# Mutating a nanobody against an orphan protein from Vibrionales

Target, an orphan protein from Vibrionales (possibly a single domain of it): MKRRKDIFNAFFKAQDRFQLAAPSGFEPDVIHDYIHWGMVLSSSYEHEAEDENLLLCELFLRQVYFHLLEAIQDPTRTRTFRRVCLDSVHTPLFCLKRYYYQFEHGDVKFLQLQQQLRLIQTFLD

Starting nanobody, numbered sequentially along the chain: DVQLVESGGGLVQAGGSLRVSCAASGRTSRILLMGWFRQAPGKEREFVAAIVWIDGETYYADSVKGRFTISRDSAKNTVYLQMNSLKPEDTAVYYCAAMSGDAVLSSPPSGLDFYWGQGTQVTVSS

Computed backbone of the complex, before any changes:
Amino acid sequence: MKRRKDIFNAFFKAQDRFQLAAPSGFEPDVIHDYIHWGMVLSSSYEHEAEDENLLLCELFLRQVYFHLLEAIQDPTRTRTFRRVCLDSVHTPLFCLKRYYYQFEHGDVKFLQLQQQLRLIQTFLD
Amino acid sequence: DVQLVESGGGLVQAGGSLRVSCAASGRTSRILLMGWFRQAPGKEREFVAAIVWIDGETYYADSVKGRFTISRDSAKNTVYLQMNSLKPEDTAVYYCAAMSGDAVLSSPPSGLDFYWGQGTQVTVSS
Repeated sequence: MKRRKDIFNAFFKAQDRFQLAAPSGFEPDVIHDYIHWGMVLSSSYEHEAEDENLLLCELFLRQVYFHLLEAIQDPTRTRTFRRVCLDSVHTPLFCLKRYYYQFEHGDVKFLQLQQQLRLIQTFLD
Repeated sequence: DVQLVESGGGLVQAGGSLRVSCAASGRTSRILLMGWFRQAPGKEREFVAAIVWIDGETYYADSVKGRFTISRDSAKNTVYLQMNSLKPEDTAVYYCAAMSGDAVLSSPPSGLDFYWGQGTQVTVSS
């Protein structure tokens, strides 16, 4: 309980910072901190964890992934911020692959997520 | 904290359609999903539909699947429930709910809480 509440607070503070303008030169710090706490929070719910809740595990992994995708496409973000998001998005995507591949037909769900990223990358080129 | 205000309820004939909406205000940046529950007189509150805020993924109770559609307008922090092919069994008070990452009540695996609206009455006449 107490440990989980601290992880929640850290995650949502990191998300708030991610959604604000990052100080110049601190874009990787803001982005990597958000990804870090998202992965910590989601892993606290994964299969065989003490407080296993696969729906919440999925929810927080998708939260991070789609916020990164949104930022990559957001013209109000600096080019540096968007580039670091793009360079970092493989981390939550790999975790989503691992999550979905434990389920029957989970490969289909993962391929949809991968396809969304490929489409964004094609548009940016 | 999050405040939720429902609107759009009313009386409709069986087979008809109705759209209810719910606007969120306050600390909305931490909302993870929004949805609808309903409660008929003398029954427990039951899940109807939910939408995950960031990705638009939707979930429905079996009893409404194919008839109800949940959607969102992120710019307005508003969720909608389009209810088609209504049946008398759909008569209930419909409650908007939001799951938020705000600090919360005690327990259990989530550490998350739901915020609830006041409810809007939907009555389907035979």

The structures and binding effects below may be plausible, but all were computed and none measured.

Step 1. R30A/S110I was tried on the starting design, the first template. In CDR1, Arg30 packed against target Phe12 and formed a salt bridge with Asp16, while Ser110 in CDR3 only grazed target Tyr45 and Leu56. The variant's predicted grip on the target was far looser than before. No reliable pose emerged. Alanine has neither arginine's reach nor its charge, which may explain this, though the bulkier Ile110 could have contributed.

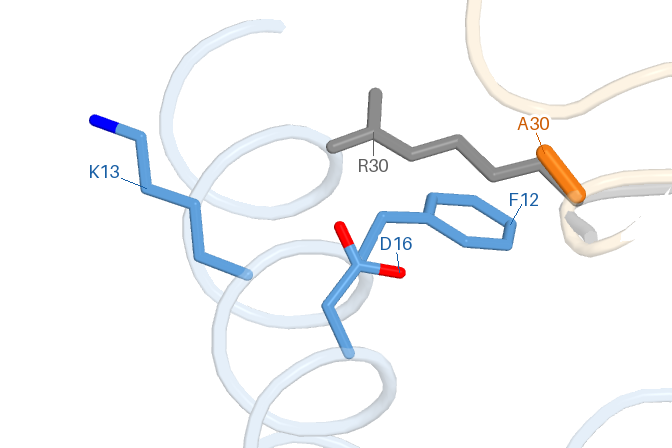
R30A laid onto the template's pose near target Phe12, Lys13 and Asp16, with the old side chain gray, the new one orange and target residues blue. In every panel, a dashed line is a polar contact in that particular model; some don't hold up in repeat predictions, and the text doesn't count them.

Step 2. S29Y changed a CDR1 serine that brushed target Gln15, Asp16 and Gln19. Relative to the template, it was predicted to bind worse. The tyrosine only skimmed Asp16, and binder Ile54 lost contact with target His67. This polar edge apparently offered the ring little to lie against.

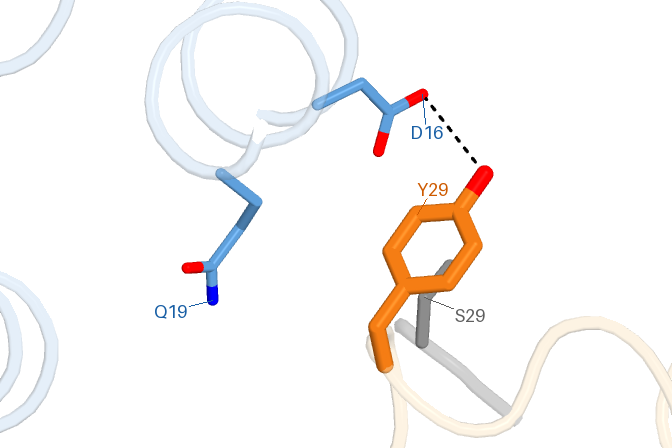
S29Y near target Asp16 and Gln19.

Step 3. In E57N/P109E, the outgoing Glu57 of CDR2 had salt bridges to target Arg62 and Lys109, and Pro109 of CDR3 hydrogen-bonded through its backbone to target Arg4 and Tyr45. The pair made the nanobody a roughly equivalent binder in the prediction, and the template stayed. Asn57 was left barely reaching Arg62, and Glu109 barely reaching Met1 and Arg4. The contacts don't explain why these losses cost so little.

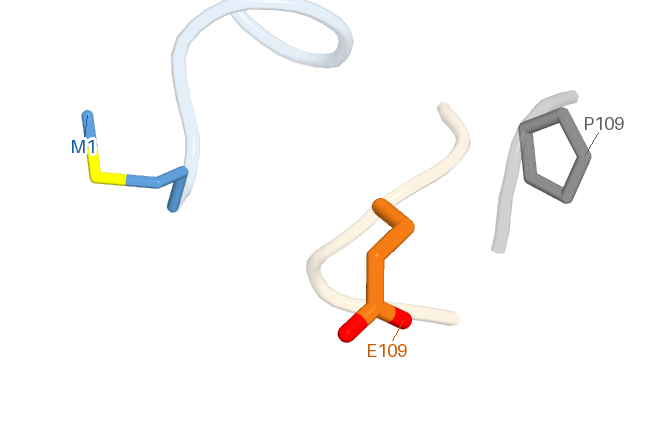
P109E near target Met1, with the old binder laid onto the new pose.

Step 4. D55T/P109I replaced the same proline along with CDR2's Asp55, which paired with target Arg62 and rested on Phe66. The model suggested that this left affinity far lower than before. It could not place the variant with confidence. Threonine cannot form a salt bridge, and isoleucine lacks proline's backbone constraint, so either might have been responsible.

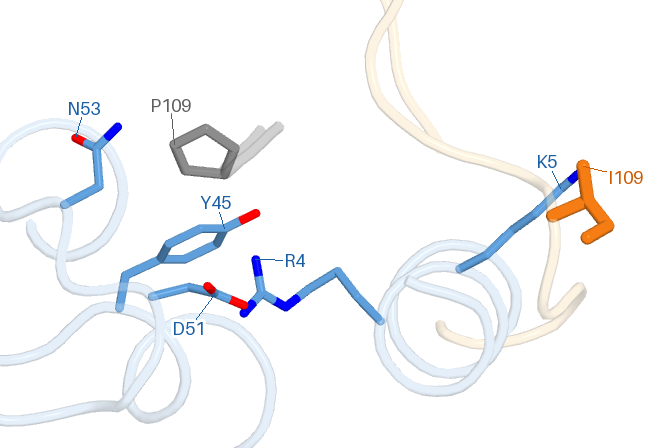
P109I laid onto the template's pose near target Arg4, Lys5, Tyr45, Asp51 and Asn53.

Step 5. L32S/L112G removed a CDR1 leucine that sat against target Phe12, Leu59 and Phe60, and a CDR3 leucine that just reached target Leu56. The computed grip was much looser than before, with no trustworthy pose. A small polar serine would leave that hydrophobic patch poorly covered, and Gly112 may also have made CDR3 floppier.

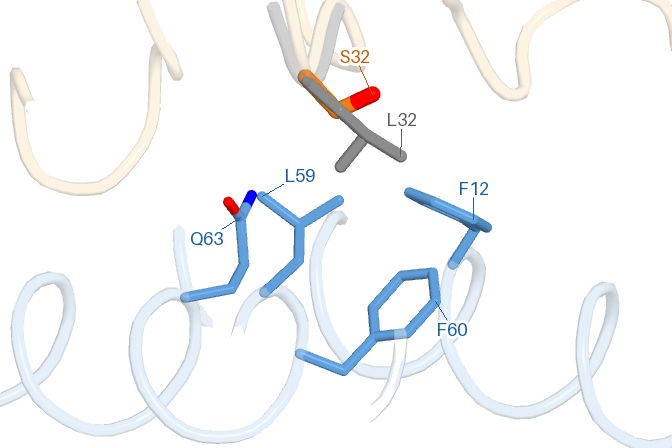
L32S laid onto the template's pose near target Phe12, Leu59, Phe60 and Gln63.

Step 6. D55T/G101I again changed the aspartate lying by target Arg62 and Phe66, now with Gly101 in CDR3, which lightly touched target Phe12. Relative to the template, it was expected to bind far worse. Again there was no dependable pose. Sharing D55T with step 4 made the lost carboxylate a suspect, although a branched isoleucine might simply not have fitted at 101.

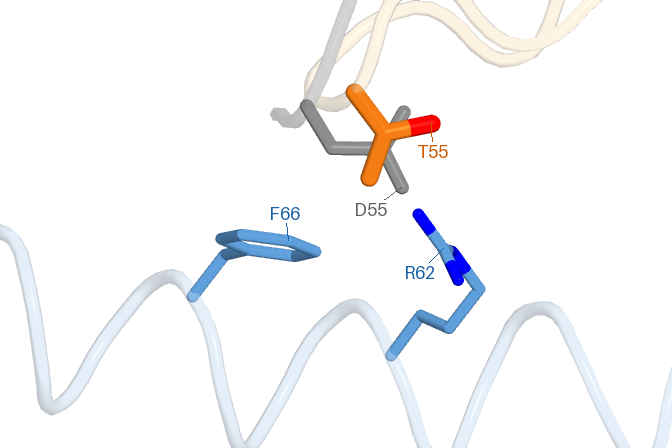
D55T near target Arg62 and Phe66.

Step 7. E57D/G101A shortened the acid that bridged to target Arg62 and Lys109, and added a methyl group to the glycine beside target Phe12. This made the nanobody a better predicted binder, and it became the template. Asp57 kept the salt bridges, and Ala101 packed against target Phe8 and Phe12. Elsewhere in CDR3, Val104 gained packing on target Leu56, Leu105 on Lys5 and Pro109 on Arg4, while binder Leu32 lost Phe12 and Leu59. The methyl plausibly filled a small gap by the aromatic rings, and the shorter acid may have held its charge more steadily, but neither mutation was tested alone.

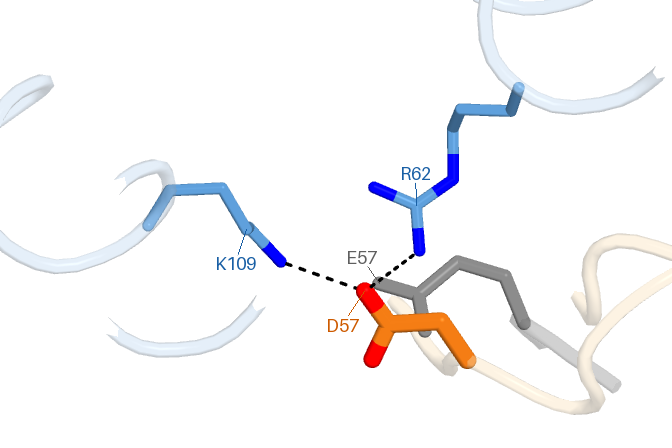
E57D near target Arg62 and Lys109.

Step 8. D57S/L105D altered Asp57, the partner of target Arg62 and Lys109, and CDR3's Leu105, which lay against target Lys5 and Phe8. The model put affinity far lower than before. Ser57 managed only a hydrogen bond to Arg62, Asp105 made no lasting contact, and the pose shifted. Binder Leu112 picked up target Phe8 and Leu56, but Val104 lost them and Pro109 left Arg4. Since a neutral residue at 57 had been tolerated in step 3, the charge placed beside Phe8 was perhaps the bigger problem.

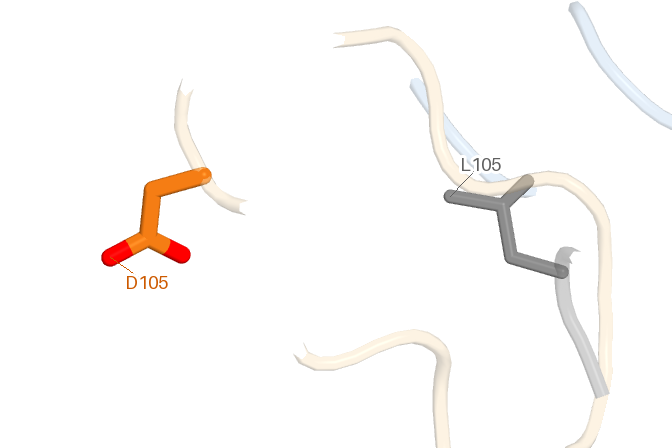
L105D with the old binder laid onto the new pose and no target residue close enough to be drawn.

Step 9. R30Q/V104A swapped out Arg30, still on target Phe12 and paired with Asp16, and CDR3's Val104, which packed against target Phe8 and Leu56. The modelled grip was looser than before. Gln30 kept Phe12 but lost the salt bridge, and Ala104 kept Leu56 but no longer reached Phe8. Either partial loss could account for the drop.

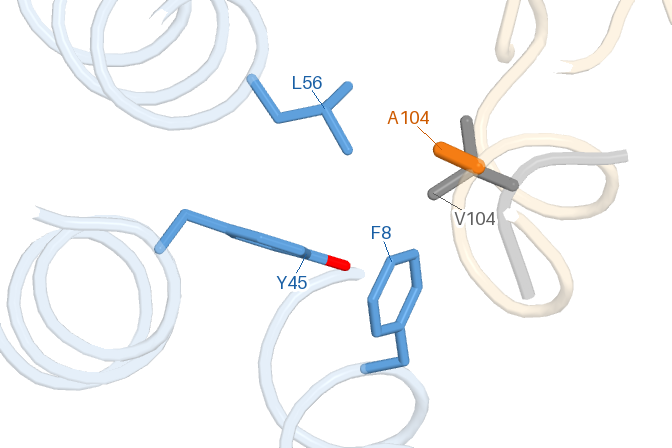
V104A near target Phe8, Tyr45 and Leu56.

Step 10. M99I changed a CDR3 methionine in glancing contact with target Leu55, Leu56 and Leu59. Relative to the template, it was predicted to bind better, and it was carried forward. Ile99 packed against Leu55, binder Leu32 regained target Leu59, and binder Tyr59 settled against target Lys109. As a lone mutation, it earned the credit. A compact, branched side chain probably suited this leucine-rich helix face better than flexible methionine.

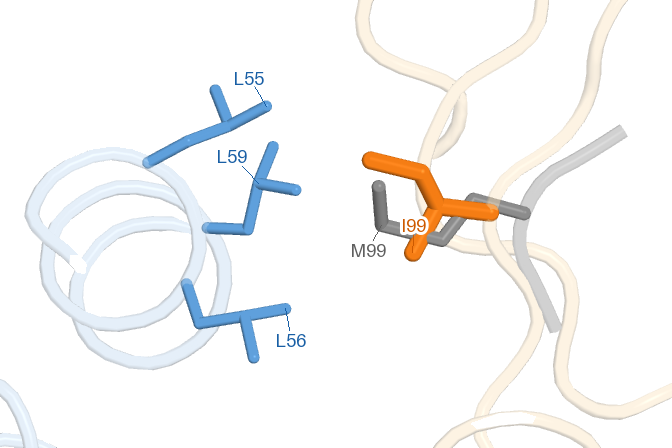
M99I near target Leu55, Leu56 and Leu59.

Step 11. I54S/I99F replaced CDR2's Ile54, which lay on target Arg62, Gln63 and His67, and the new Ile99 on target Leu55. The pair made the nanobody a far poorer binder in the model. No convincing pose was found. Serine would strip away nonpolar surface at 54, while phenylalanine may have been too bulky at 99.

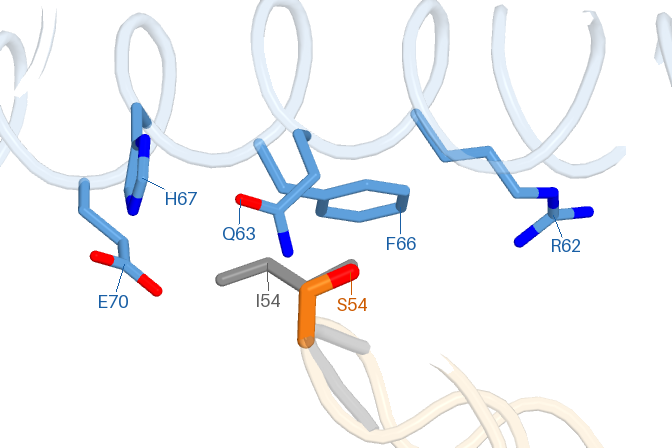
I54S laid onto the template's pose near target Arg62, Gln63, Phe66, His67 and Glu70.

Step 12. D55W/D57Q changed both CDR2 aspartates. Each had a salt bridge to target Arg62, with Asp55 also touching Phe66 and Asp57 also pairing with Lys109. The model suggested affinity far lower than before and gave no reliable pose. Arg62 would have been left without either acid, and tryptophan may have crowded the helix as well.

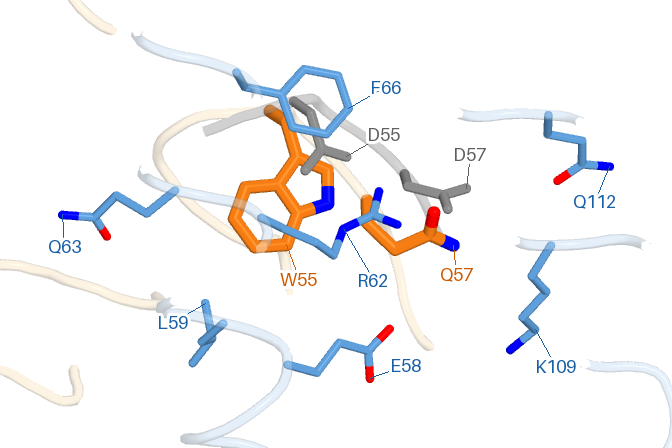
D55W/D57Q near target Glu58, Arg62, Phe66 and Lys109.

Step 13. Y59K/A103S replaced CDR2's Tyr59, which hydrogen-bonded to target Glu58 and leaned on Lys109, and CDR3's Ala103, which had no consistent target contact. The predicted grip was tighter than before, and this became the template. Lys59 formed a salt bridge with Glu58, while Ser103 still made no steady contact. Binder Ser107 gained a backbone hydrogen bond to target Arg4. On the other side of the ledger, binder Asp57 sat near the like-charged Glu58, Leu32 lost target Leu59, and Ile99 lost Leu55. The new charge pair was the likeliest benefit, though an indirect effect of Ser103 could not be excluded.

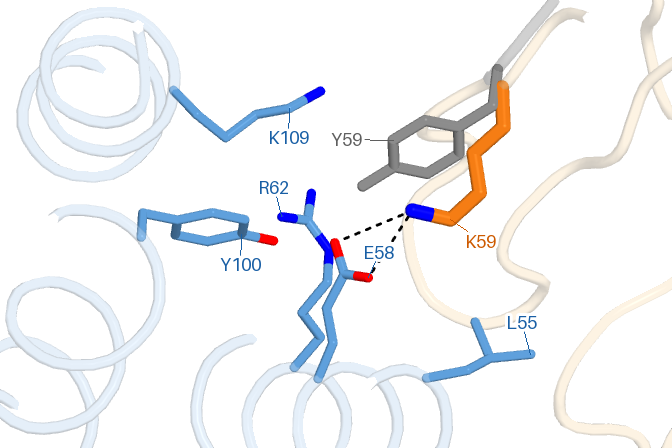
Y59K near target Leu55, Glu58, Arg62, Tyr100 and Lys109.

Step 14. I54Y/K59Y put tyrosines in place of Ile54, which packed on target Arg62, Gln63, Phe66 and His67, and Lys59, the partner of target Glu58. Relative to the template, it was expected to bind far worse. The variant had no credible pose. Tyr59 had been compatible with well-defined complexes earlier, so suspicion fell mainly on the large ring at 54.

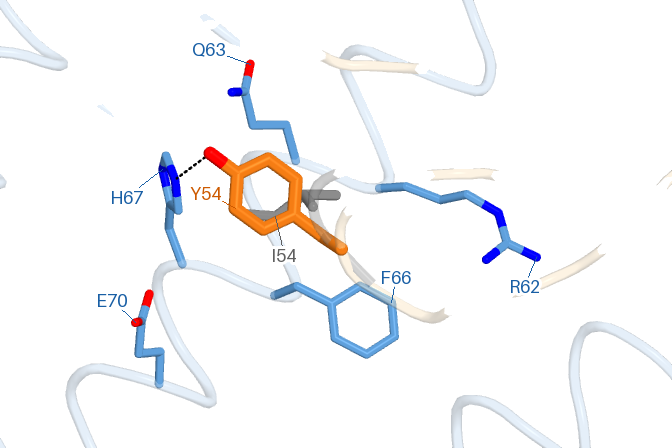
I54Y near target Arg62, Gln63, Phe66, His67 and Glu70.

Step 15. R30L/D57G changed Arg30, by then only packing on target Phe12, and Asp57, which bridged to target Arg62 and Lys109 while sitting near Glu58. This made the nanobody a far poorer predicted binder. Leu30 found no stable contact, and Gly57 hardly reached Arg62. Binder Ile54 also came off Arg62, and Ser107 lost its hydrogen bond to Arg4. Any relief of repulsion from Glu58 was apparently outweighed by these losses.

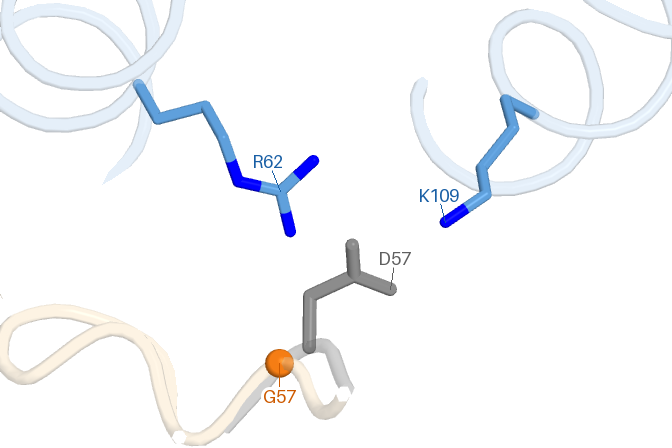
D57G near target Arg62 and Lys109.

The best design overall came from step 13 and carried E57D/Y59K/M99I/G101A/A103S. It was predicted to bind far better than the start, with a confidently modelled interface.

Final sequence: DVQLVESGGGLVQAGGSLRVSCAASGRTSRILLMGWFRQAPGKEREFVAAIVWIDGDTKYADSVKGRFTISRDSAKNTVYLQMNSLKPEDTAVYYCAAISADSVLSSPPSGLDFYWGQGTQVTVSS

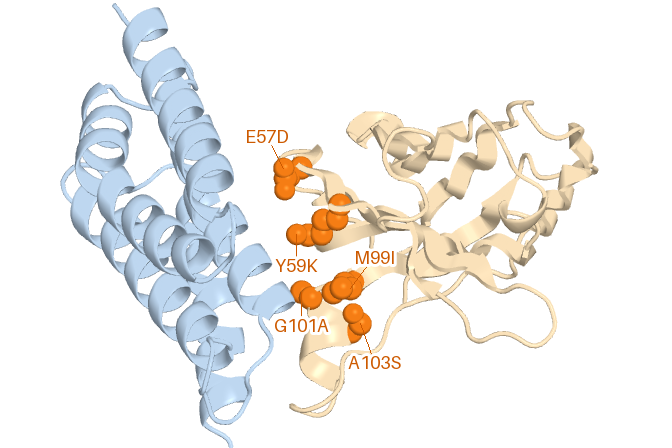
The whole final complex, with the target pale blue, the binder pale orange and side chains that differ from the start as orange spheres.

For this target, the predictions favored matched charges in CDR2: aspartates at binder positions 55 and 57 facing target Arg62, with 57 also reaching Lys109, and lysine at 59 facing Glu58. The acid at 57 looked more negotiable than the one at 55, since one asparagine variant held level.

They also favored modestly sized aliphatic side chains on the target's helices. Binder Ile54 covered Arg62, Gln63, Phe66 and His67, Leu32 met Phe60 and Gln63, and Leu33 and Val52 met Leu59. In CDR3, Ala101, Val104, Leu105 and Leu112 together covered target Phe8, Phe12 and Leu56. Isoleucine was preferred to methionine at 99, although its Leu55 contact did not persist, and Arg30 was best left in place beside Phe12.

The predictions argued against large aromatics at 29, 54, 55 or 99, serine at 32 or 54, an acid at 105, and giving up the charge at 55. Apart from S29Y, those warnings came from paired mutations, so they are less certain for any single position.